The target was a bacterial SRPBCC family protein, or possibly one domain of it.

Target sequence: MKDLNIHEREFEADYEQVAKLIDSLSSEHDLLWPSQCWPRMKFDRQLGVGAKGGHGPIGYFVESYKPGQSIRFCFTSPKGFNGFHKFDVVNSTHHSVLLRHTIEIKLKGSALLTWPLVIRPLHDALIEDALSTAQASLGIAPQMRSWSPWVKVIRWMMSGGKAQIQIVTNNANAADAKKRAAD

Starting minibinder: EKFDEKFFKDFADFGPEFLKFLMKLFEEDDDDGDYEEYLEKFKDFTEKYKKRTGNPDADIFFEYFYNLLR

This is the structural model for those sequences.
């Protein structure tokens, strides 16, 4: 089974502002990855080609990296995930810049079930939260995308029956938002 | 839909049980398995779980799962 998954967000911002989002990934001051509600993106070294890591149960390494323009991650886990995920910064107009996230994947084994049931729904929610987090990081009012009912249920099950609150803020407000979610 | 406080209490152990199902699936995983075989295993899990809970809303809950697979 093959799947192609694309999420995009247009930013009313300068190219350089959006370009910095990609370069901030996995750093202490990550402007893009939605760490308030989702497992952090982490690597075994500074962001660069050959860095190995991932987020939660999803593992990958940096296959290619053009600072400020694109970064491509090749999946290493779980078993049956053969493909990549990628961020691209694309100039749309003089006044807006497009940030695109792409997954292109071939699924084998148990991934044929776990991808459509669990991983893809969670990924869709995570990436939309990332795009909203990026907006907040740049001082732009975030365009919120509510979690689907299924995502809410999956997250509820994985938390041991605790209701989960969707939080998307800039990095300056991350600590306060995390406190309120923990209550 | 109607997933109230009683529903969540009745389904409190679904997360752990679903994780057990997934772990068994990974242990028996073979790269040559086909989709229908995995789908049958999932349906068997959901039927056993429904029978165990006794909650009439179980069918509605699992219909979300089935719709993701269509």
């Amino acid at each position: 089974m093959k799947d192609l998954n694309i999420h995009e967000r247009e930013f009313e911002a300068d190219y350089e502002q959006v370009a910095k989002l990609i370069d901030s990934l996995s750093s202490e001051h990550d402007l893009l990855w939605p760490s308030q509600c989702w497992p952090r993106m982490k690597f075994d070294r500074q962001l660069g080609v050959g860095a190995k890591g991932g987020h939660g149960p999803i593992g990958y390494f940096v296959e290619s990296y053009k600072p400020g323009q694109s970064i491509r991650f090749c999946f290493t886990s779980p078993k049956g995930f053969n493909g990549f995920h990628k961020f691209d910064v694309v100039n749309s107009t003089h006044h807006s810049v497009l940030l695109r996230h792409t997954i292109e994947i071939k699924l084998k084994g148990s991934a044929l079930l776990t991808w459509p049931l669990v991983i893809r729904p969670l990924h869709d929610a995570l990436i939309e939260d990332a795009l909203s987090t990026a907006q907040a990081s740049l001082g732009i009012a975030p365009q919120m995308r509510s979690w689907s009912p299924w995502v809410k249920v999956i997250r509820w099950m994985m938390s041991g029956g605790k209701a989960q609150i969707q939080i998307v803020t800039n990095n300056a407000n991350a600590a306060d938002a995390k406190k309120r979610a923990a209550d | 839909e109607k997933f109230d406080e009683k529903f969540f209490k009745d389904f409190a152990d679904f997360g752990p049980e679903f994780l057990k199902f997934l772990m068994k699936l990974f242990e028996e995983d073979d790269d040559d398995g086909d989709y229908e075989e995995y789908l049958e295993k999932f349906k068997d899990f959901t039927e056993k779980y429904k029978k165990r809970t006794g909650n009439p809303d179980a069918d509605i809950f699992f219909e979300y799962f089935y719709n993701l697979l269509r």

All structures and binding effects described here were computed, not measured.

The first candidate made Pro16→Lys in helix 1 of the starting binder, which had no reliable pose from which to read contacts. One would expect this variant to bind far more tightly. Lys16 lay against target Met157, and removing a proline may have steadied the helix. This became the template, the best design so far and the basis for further substitutions and comparisons.

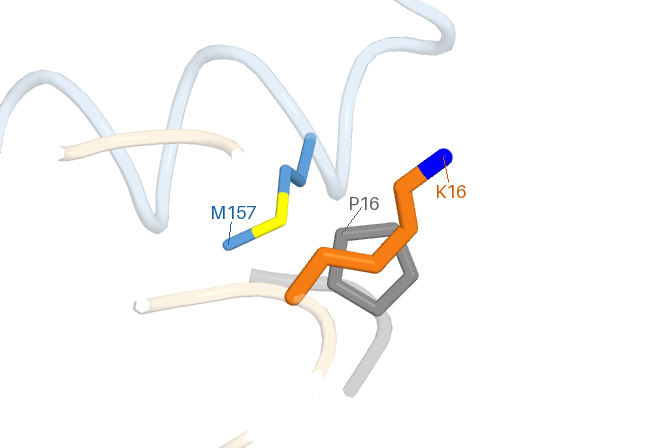
Pro16→Lys beside target Met157, with the old binder laid onto the new pose, the old side chain gray, the new orange and the target blue. The close-ups each come from a single predicted structure, whose polar contacts are dashed; a bond that most other predictions lack is treated as absent in the text.

Ala12→Val + Tyr38→Asn changed an alanine touching target Val153 and a helix 2 tyrosine covering target Gly109, Ser110, Leu112 and Leu113. The predicted effect on binding was a large reduction, and the template stood. No dependable pose remained. Crowding by valine or destabilization of helix 2 by asparagine could have been responsible.

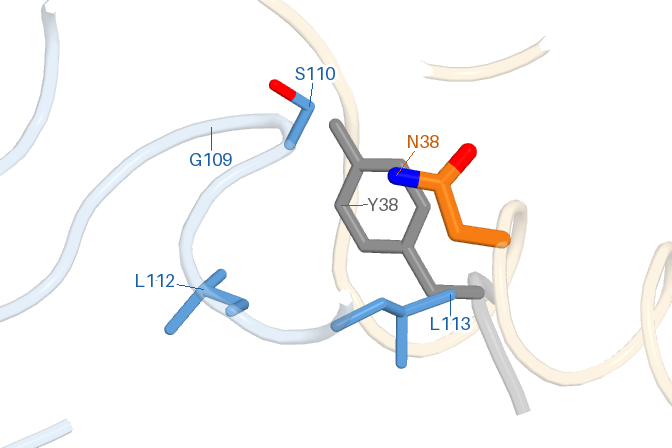
Tyr38→Asn with target Gly109, Ser110, Leu112 and Leu113.

Phe8→Trp + Phe26→Met replaced helix 1 rings, the first resting on target Val153, the second grazing target Lys79 and Ser110. Modelled binding was stronger than in the template, and both were kept. Trp8 reached target Pro149 as well as Val153, while Met26 settled on target Thr114. Either the broader ring or the more flexible chain may have fitted better.

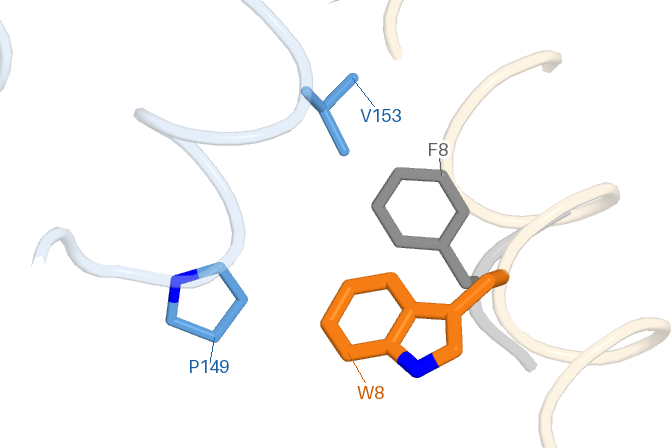
Phe8→Trp with target Pro149 and Val153.

In Asp31→Glu + Phe61→Ile, the loop aspartate had brushed target Lys79 and Gly109, while the helix 3 phenylalanine had no lasting target contact. The pair was predicted to be a large improvement and was adopted. Glu31 lay against target Lys79, Lys108 and Gly109, perhaps because a longer acid reached the lysines more easily. Binder Phe21 and Phe42 gained target Leu113 and Leu117 respectively, although binder Tyr38 lost a hydrogen bond. Ile61 stayed off the interface but could have altered the binder's own packing.

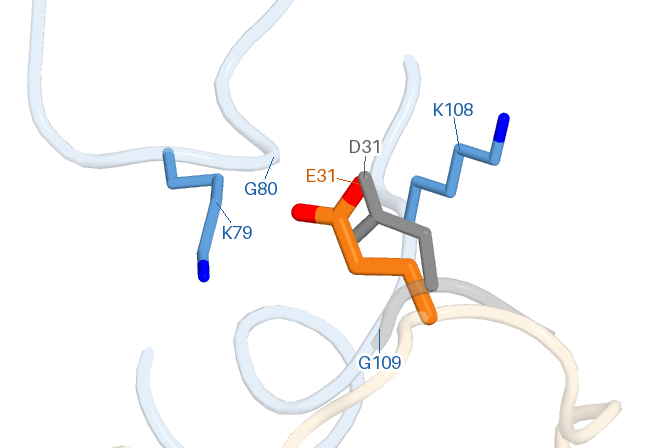
Asp31→Glu with target Lys79, Gly80, Lys108 and Gly109.

Phe18→Leu + Leu19→Met + Tyr35→Phe came next. In helix 1, Phe18 had touched target Leu117 and Trp150, and Leu19 target Trp150 and Met157; Tyr35 in helix 2 had touched target Met1. The set appeared beneficial to predicted binding and entered the template. Leu18 kept only Trp150, Met19 exchanged Met157 for target Val118, and Phe35 stayed on Met1. Binder Leu22 gained target Leu113 and Leu117, suggesting a shared repacking of this hydrophobic patch.

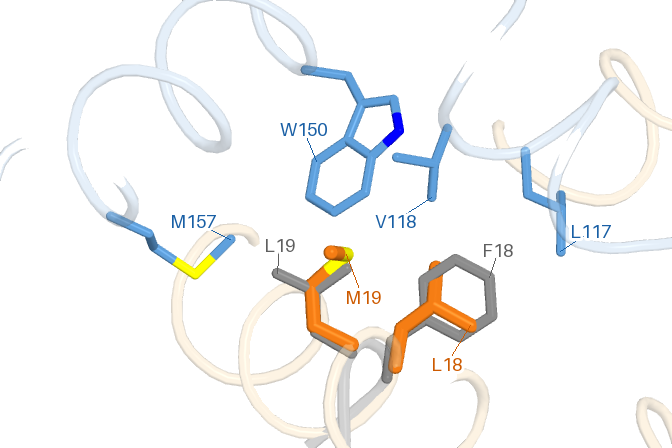
Leu19→Met and Phe18→Leu with target Leu117, Val118, Trp150 and Met157.

Lys16→Ile + Met26→Thr + Phe65→Trp altered the lysine on target Trp156 and Met157, the methionine on target Thr114, and a helix 3 ring on target Leu117 and Trp150. Computed binding persisted about unchanged, so the template stayed. Ile16 and Trp65 kept the same partners, while Thr26 only skimmed target Ser110 and Thr114. Position 16 therefore seemed not to need a charge.

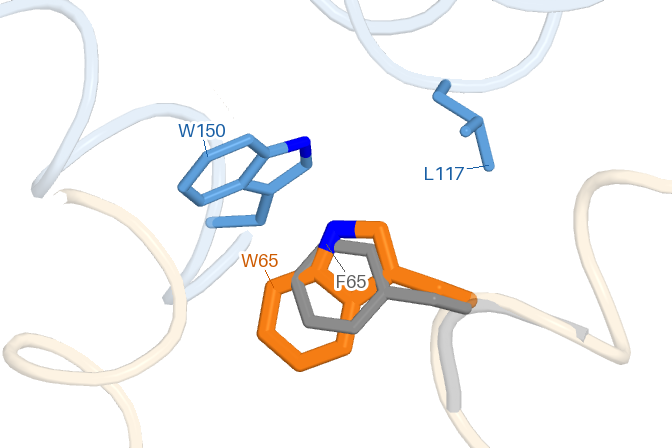
Phe65→Trp with target Leu117 and Trp150.

Leu68→Gly changed a helix 3 residue that leaned on target Leu117 and hydrogen-bonded through its backbone to target Arg120. One would expect weaker binding from this candidate, which was dropped. The hydrogen bond survived, but the Leu117 contact went, and binder Met19 and Leu22 also lost contacts. Glycine probably left a hydrophobic gap and may have loosened the helix.

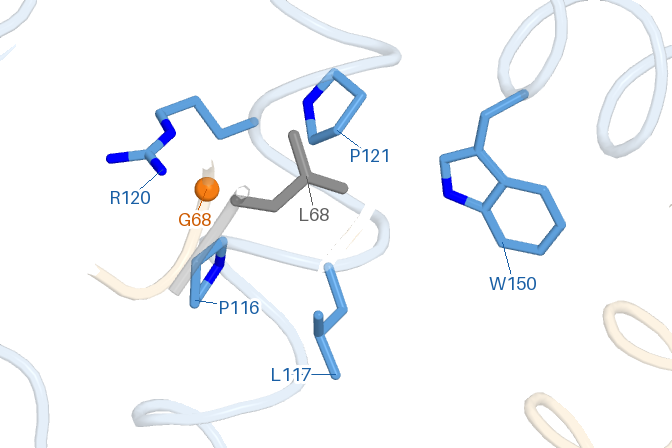
Leu68→Gly with target Pro116, Leu117, Arg120, Pro121 and Trp150.

Pro56→Glu replaced a loop residue with no persistent target contact. The predicted effect was roughly neutral, and proline was retained. Glu56 found no partner either, which probably explained the indifference.

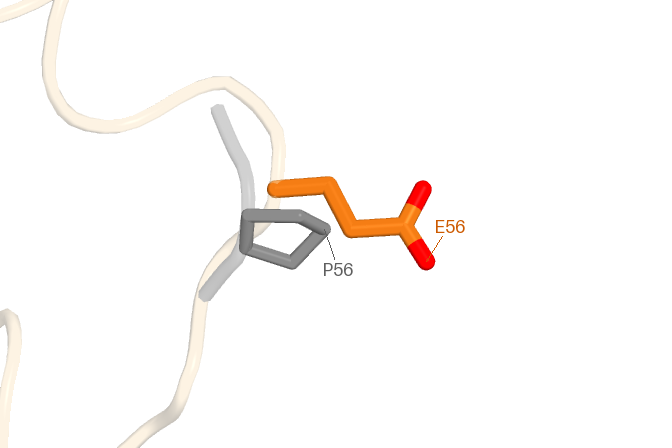
Pro56→Glu, with no target residue near enough to draw.

Met26→Gln put an amide where methionine met target Thr114. Modelled binding was about as strong as in the template, which stood. Glutamine also rested on Thr114, suggesting that a polar chain of similar length could serve there.

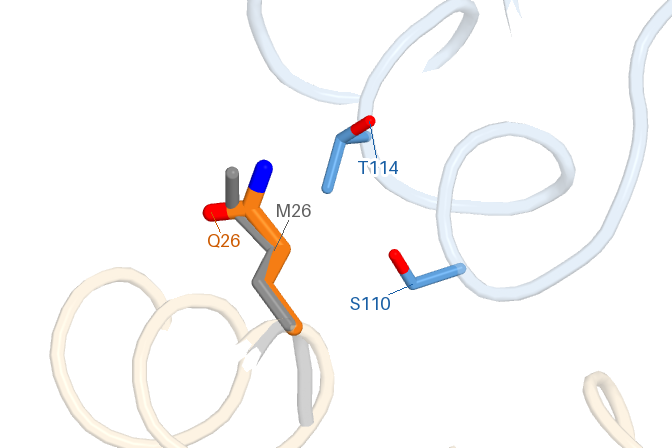
Met26→Gln with target Ser110 and Thr114.

Met26→Glu + Gly33→Leu changed that same neighbor of target Thr114 and a loop glycine grazing target Leu112. The pair was likely a wash, by prediction, and was not kept. Glu26 held Thr114, so even a charge seemed tolerable, while Leu33 still only brushed Leu112.

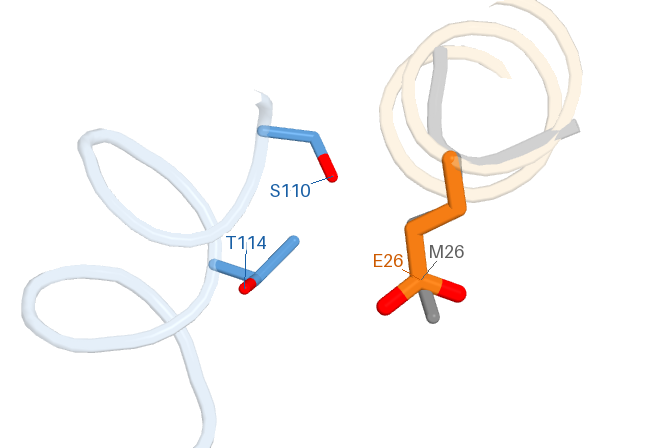
Met26→Glu with target Ser110 and Thr114.

Leu18→Met + Phe35→Leu varied residues lying on target Trp150 and Met1 respectively. It appeared inconsequential for computed binding, leaving the template in place. Met18 added target Leu117 and Leu35 added target Leu112; the contacts did not explain why this brought no gain.

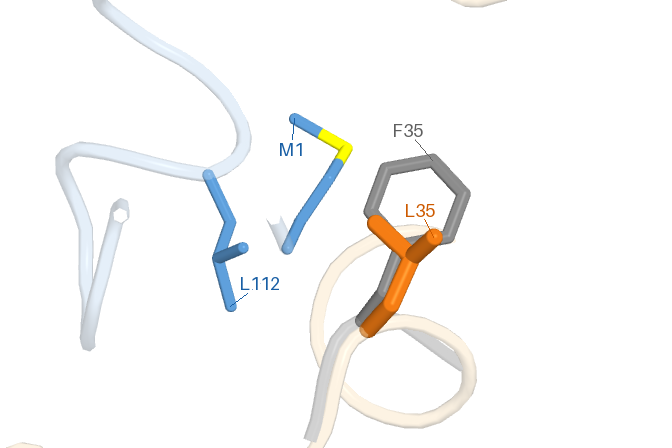
Phe35→Leu with target Met1 and Leu112.

Met19→Ile + Tyr38→Ser replaced the methionine on target Val118 and Trp150 and the tyrosine across target Gly109, Ser110, Leu112 and Leu113. Predicted binding held about level, and neither was adopted. Ile19 kept its partners, whereas Ser38 retained only Leu113. The ring thus seemed dispensable in this template, so its loss alone was a doubtful explanation for the Ala12→Val + Tyr38→Asn result.

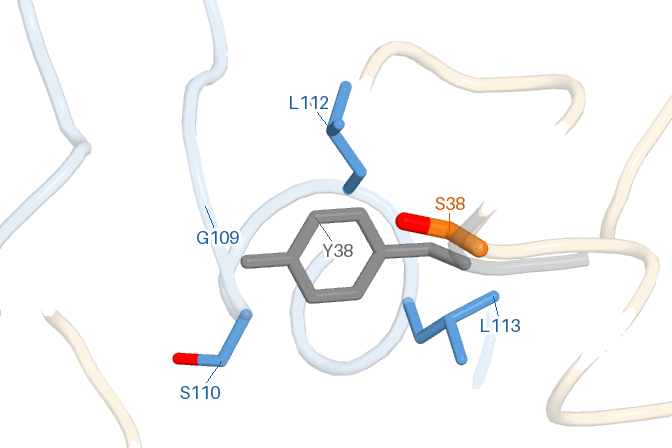
Tyr38→Ser with target Gly109, Ser110, Leu112 and Leu113.

Leu68→Phe enlarged the residue touching target Leu117 and Arg120. One would expect it to bind about as tightly as the template, which kept leucine. Phe68 preserved the packing and backbone hydrogen bond and also reached target Pro121 and Trp150. Apparently leucine already supplied enough hydrophobic bulk.

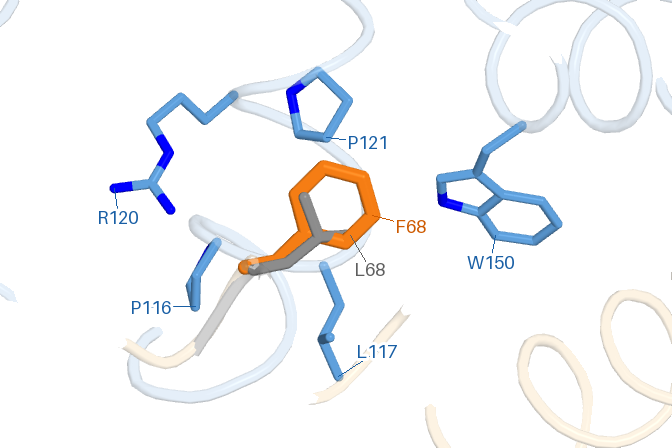
Leu68→Phe with target Pro116, Leu117, Arg120, Pro121 and Trp150.

Phe65→Ile removed the ring against target Leu117 and Trp150. Its computed effect was about neutral, and it was set aside. Ile65 kept only Trp150, and binder Leu22 lost target Leu113 and Leu117. New helix 1 contacts with target Val153, Trp156 and Met157 may have compensated.

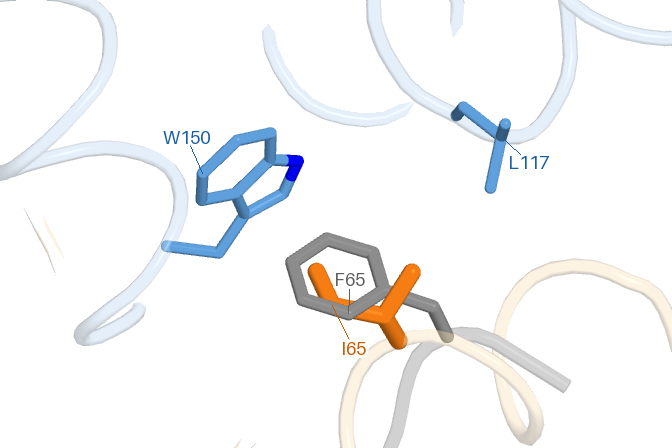
Phe65→Ile with target Leu117 and Trp150.

Leu25→Tyr + Leu39→Tyr + Tyr64→Trp enlarged a residue in each helix. Leu25 had sat on target Ser110 and Leu113, Leu39 had grazed that Leu113, and Tyr64 had met target Trp150. Modelled binding was weaker than in the template, and the set was discarded. Tyr25 merely brushed Ser110 and Tyr39 had no steady partner, though Trp64 added target Ser148. Poorer coverage of Leu113 was a plausible cause, but no substitution was isolated.

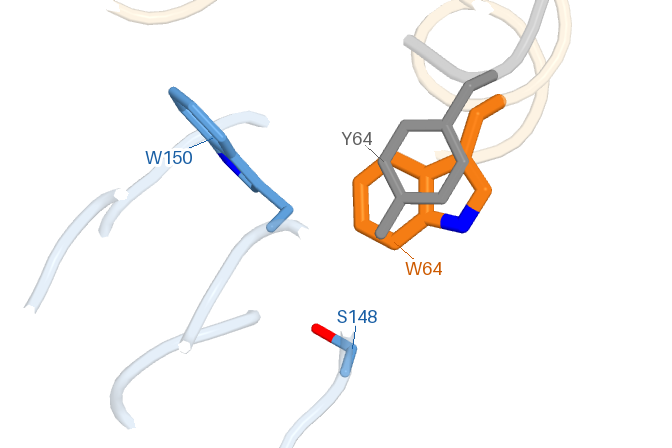
Tyr64→Trp with target Ser148 and Trp150.

Met26→Thr + Leu68→Val shortened the methionine on target Thr114 and the leucine at target Leu117 and Arg120. This was a predicted setback and was not carried forward. Thr26 made only glancing contact, while Val68 kept its partners and added target Pro116; binder Met19 lost target Trp150. Since Thr26 had been tolerated in another combination, suspicion fell on valine, which is shorter than leucine and less suited to a helix.

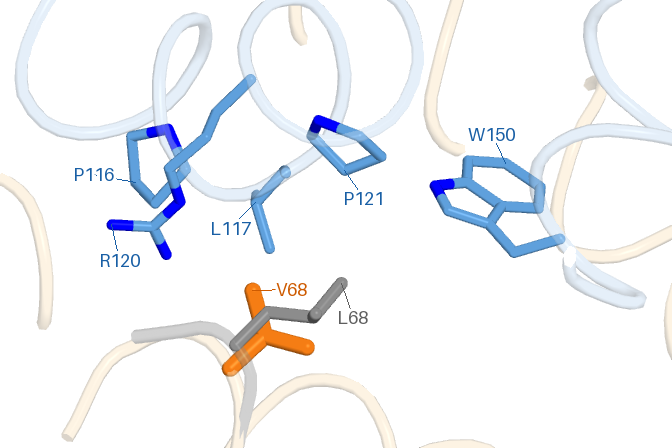
Leu68→Val with target Pro116, Leu117, Arg120, Pro121 and Trp150.

Phe11→Gln + Leu22→Asn changed a helix 1 ring on target Trp150 and Val153 and a leucine on target Leu113, Thr114 and Leu117. It appeared severely detrimental to predicted binding, and the template stood. The binder could no longer be placed reliably, probably because amides suited these largely hydrophobic surfaces poorly, though each substitution's share was unknown.

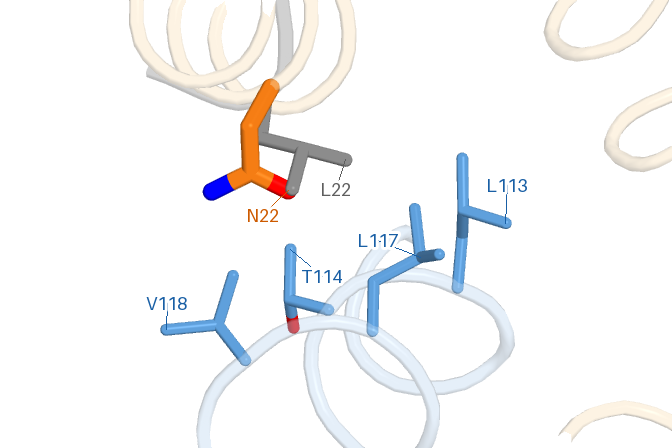
Leu22→Asn with target Leu113, Thr114, Leu117 and Val118.

The best design overall carried Phe8→Trp + Pro16→Lys + Phe18→Leu + Leu19→Met + Phe26→Met + Asp31→Glu + Tyr35→Phe + Phe61→Ile. It had a confidently modelled interface and was predicted to bind far better than the start.

Final sequence: EKFDEKFWKDFADFGKELMKFLMKLMEEDDEDGDFEEYLEKFKDFTEKYKKRTGNPDADIIFEYFYNLLR

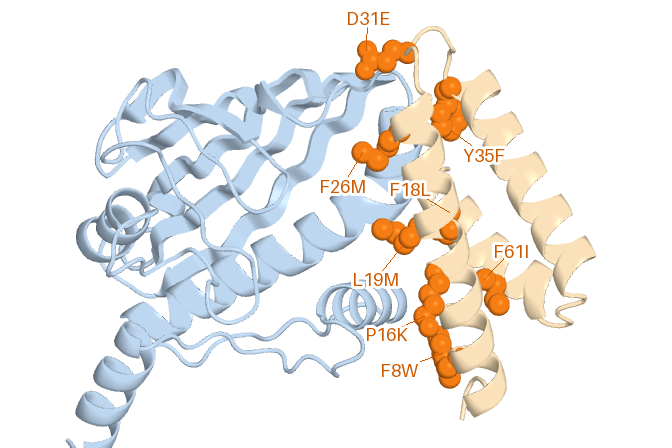
The final complex, with the target pale blue, the binder pale orange and side chains that differ from the start as orange spheres.

The predictions favored hydrophobic coverage of two helical patches on the target, one around Leu113 and Leu117, the other around Trp150, Val153 and Met157. Binder Phe21, Leu22, Leu25, Phe42, Leu68 and Leu69 covered the first; Phe11, Ala12, Lys16, Leu18 and Tyr64 covered the second; and Met19 and Phe65 bridged them. At the edge, binder Asp29 hydrogen-bonded to target Ser110, while Trp8 and Glu31 each arrived in a favorable pair.

On the binder, the predictions preferred leucine or phenylalanine at 68 and lysine over proline at 16, where isoleucine also seemed acceptable. They tolerated methionine, glutamine or glutamate at 26 and alternative hydrophobic residues at 18, 19, 35 and 65, where extra contacts did not assure a gain. They argued against glycine at 68 and, from combined substitutions only, against amides at 11 and 22, valine at 12 with asparagine at 38, valine at 68 with threonine at 26, and joint enlargement of 25, 39 and 64.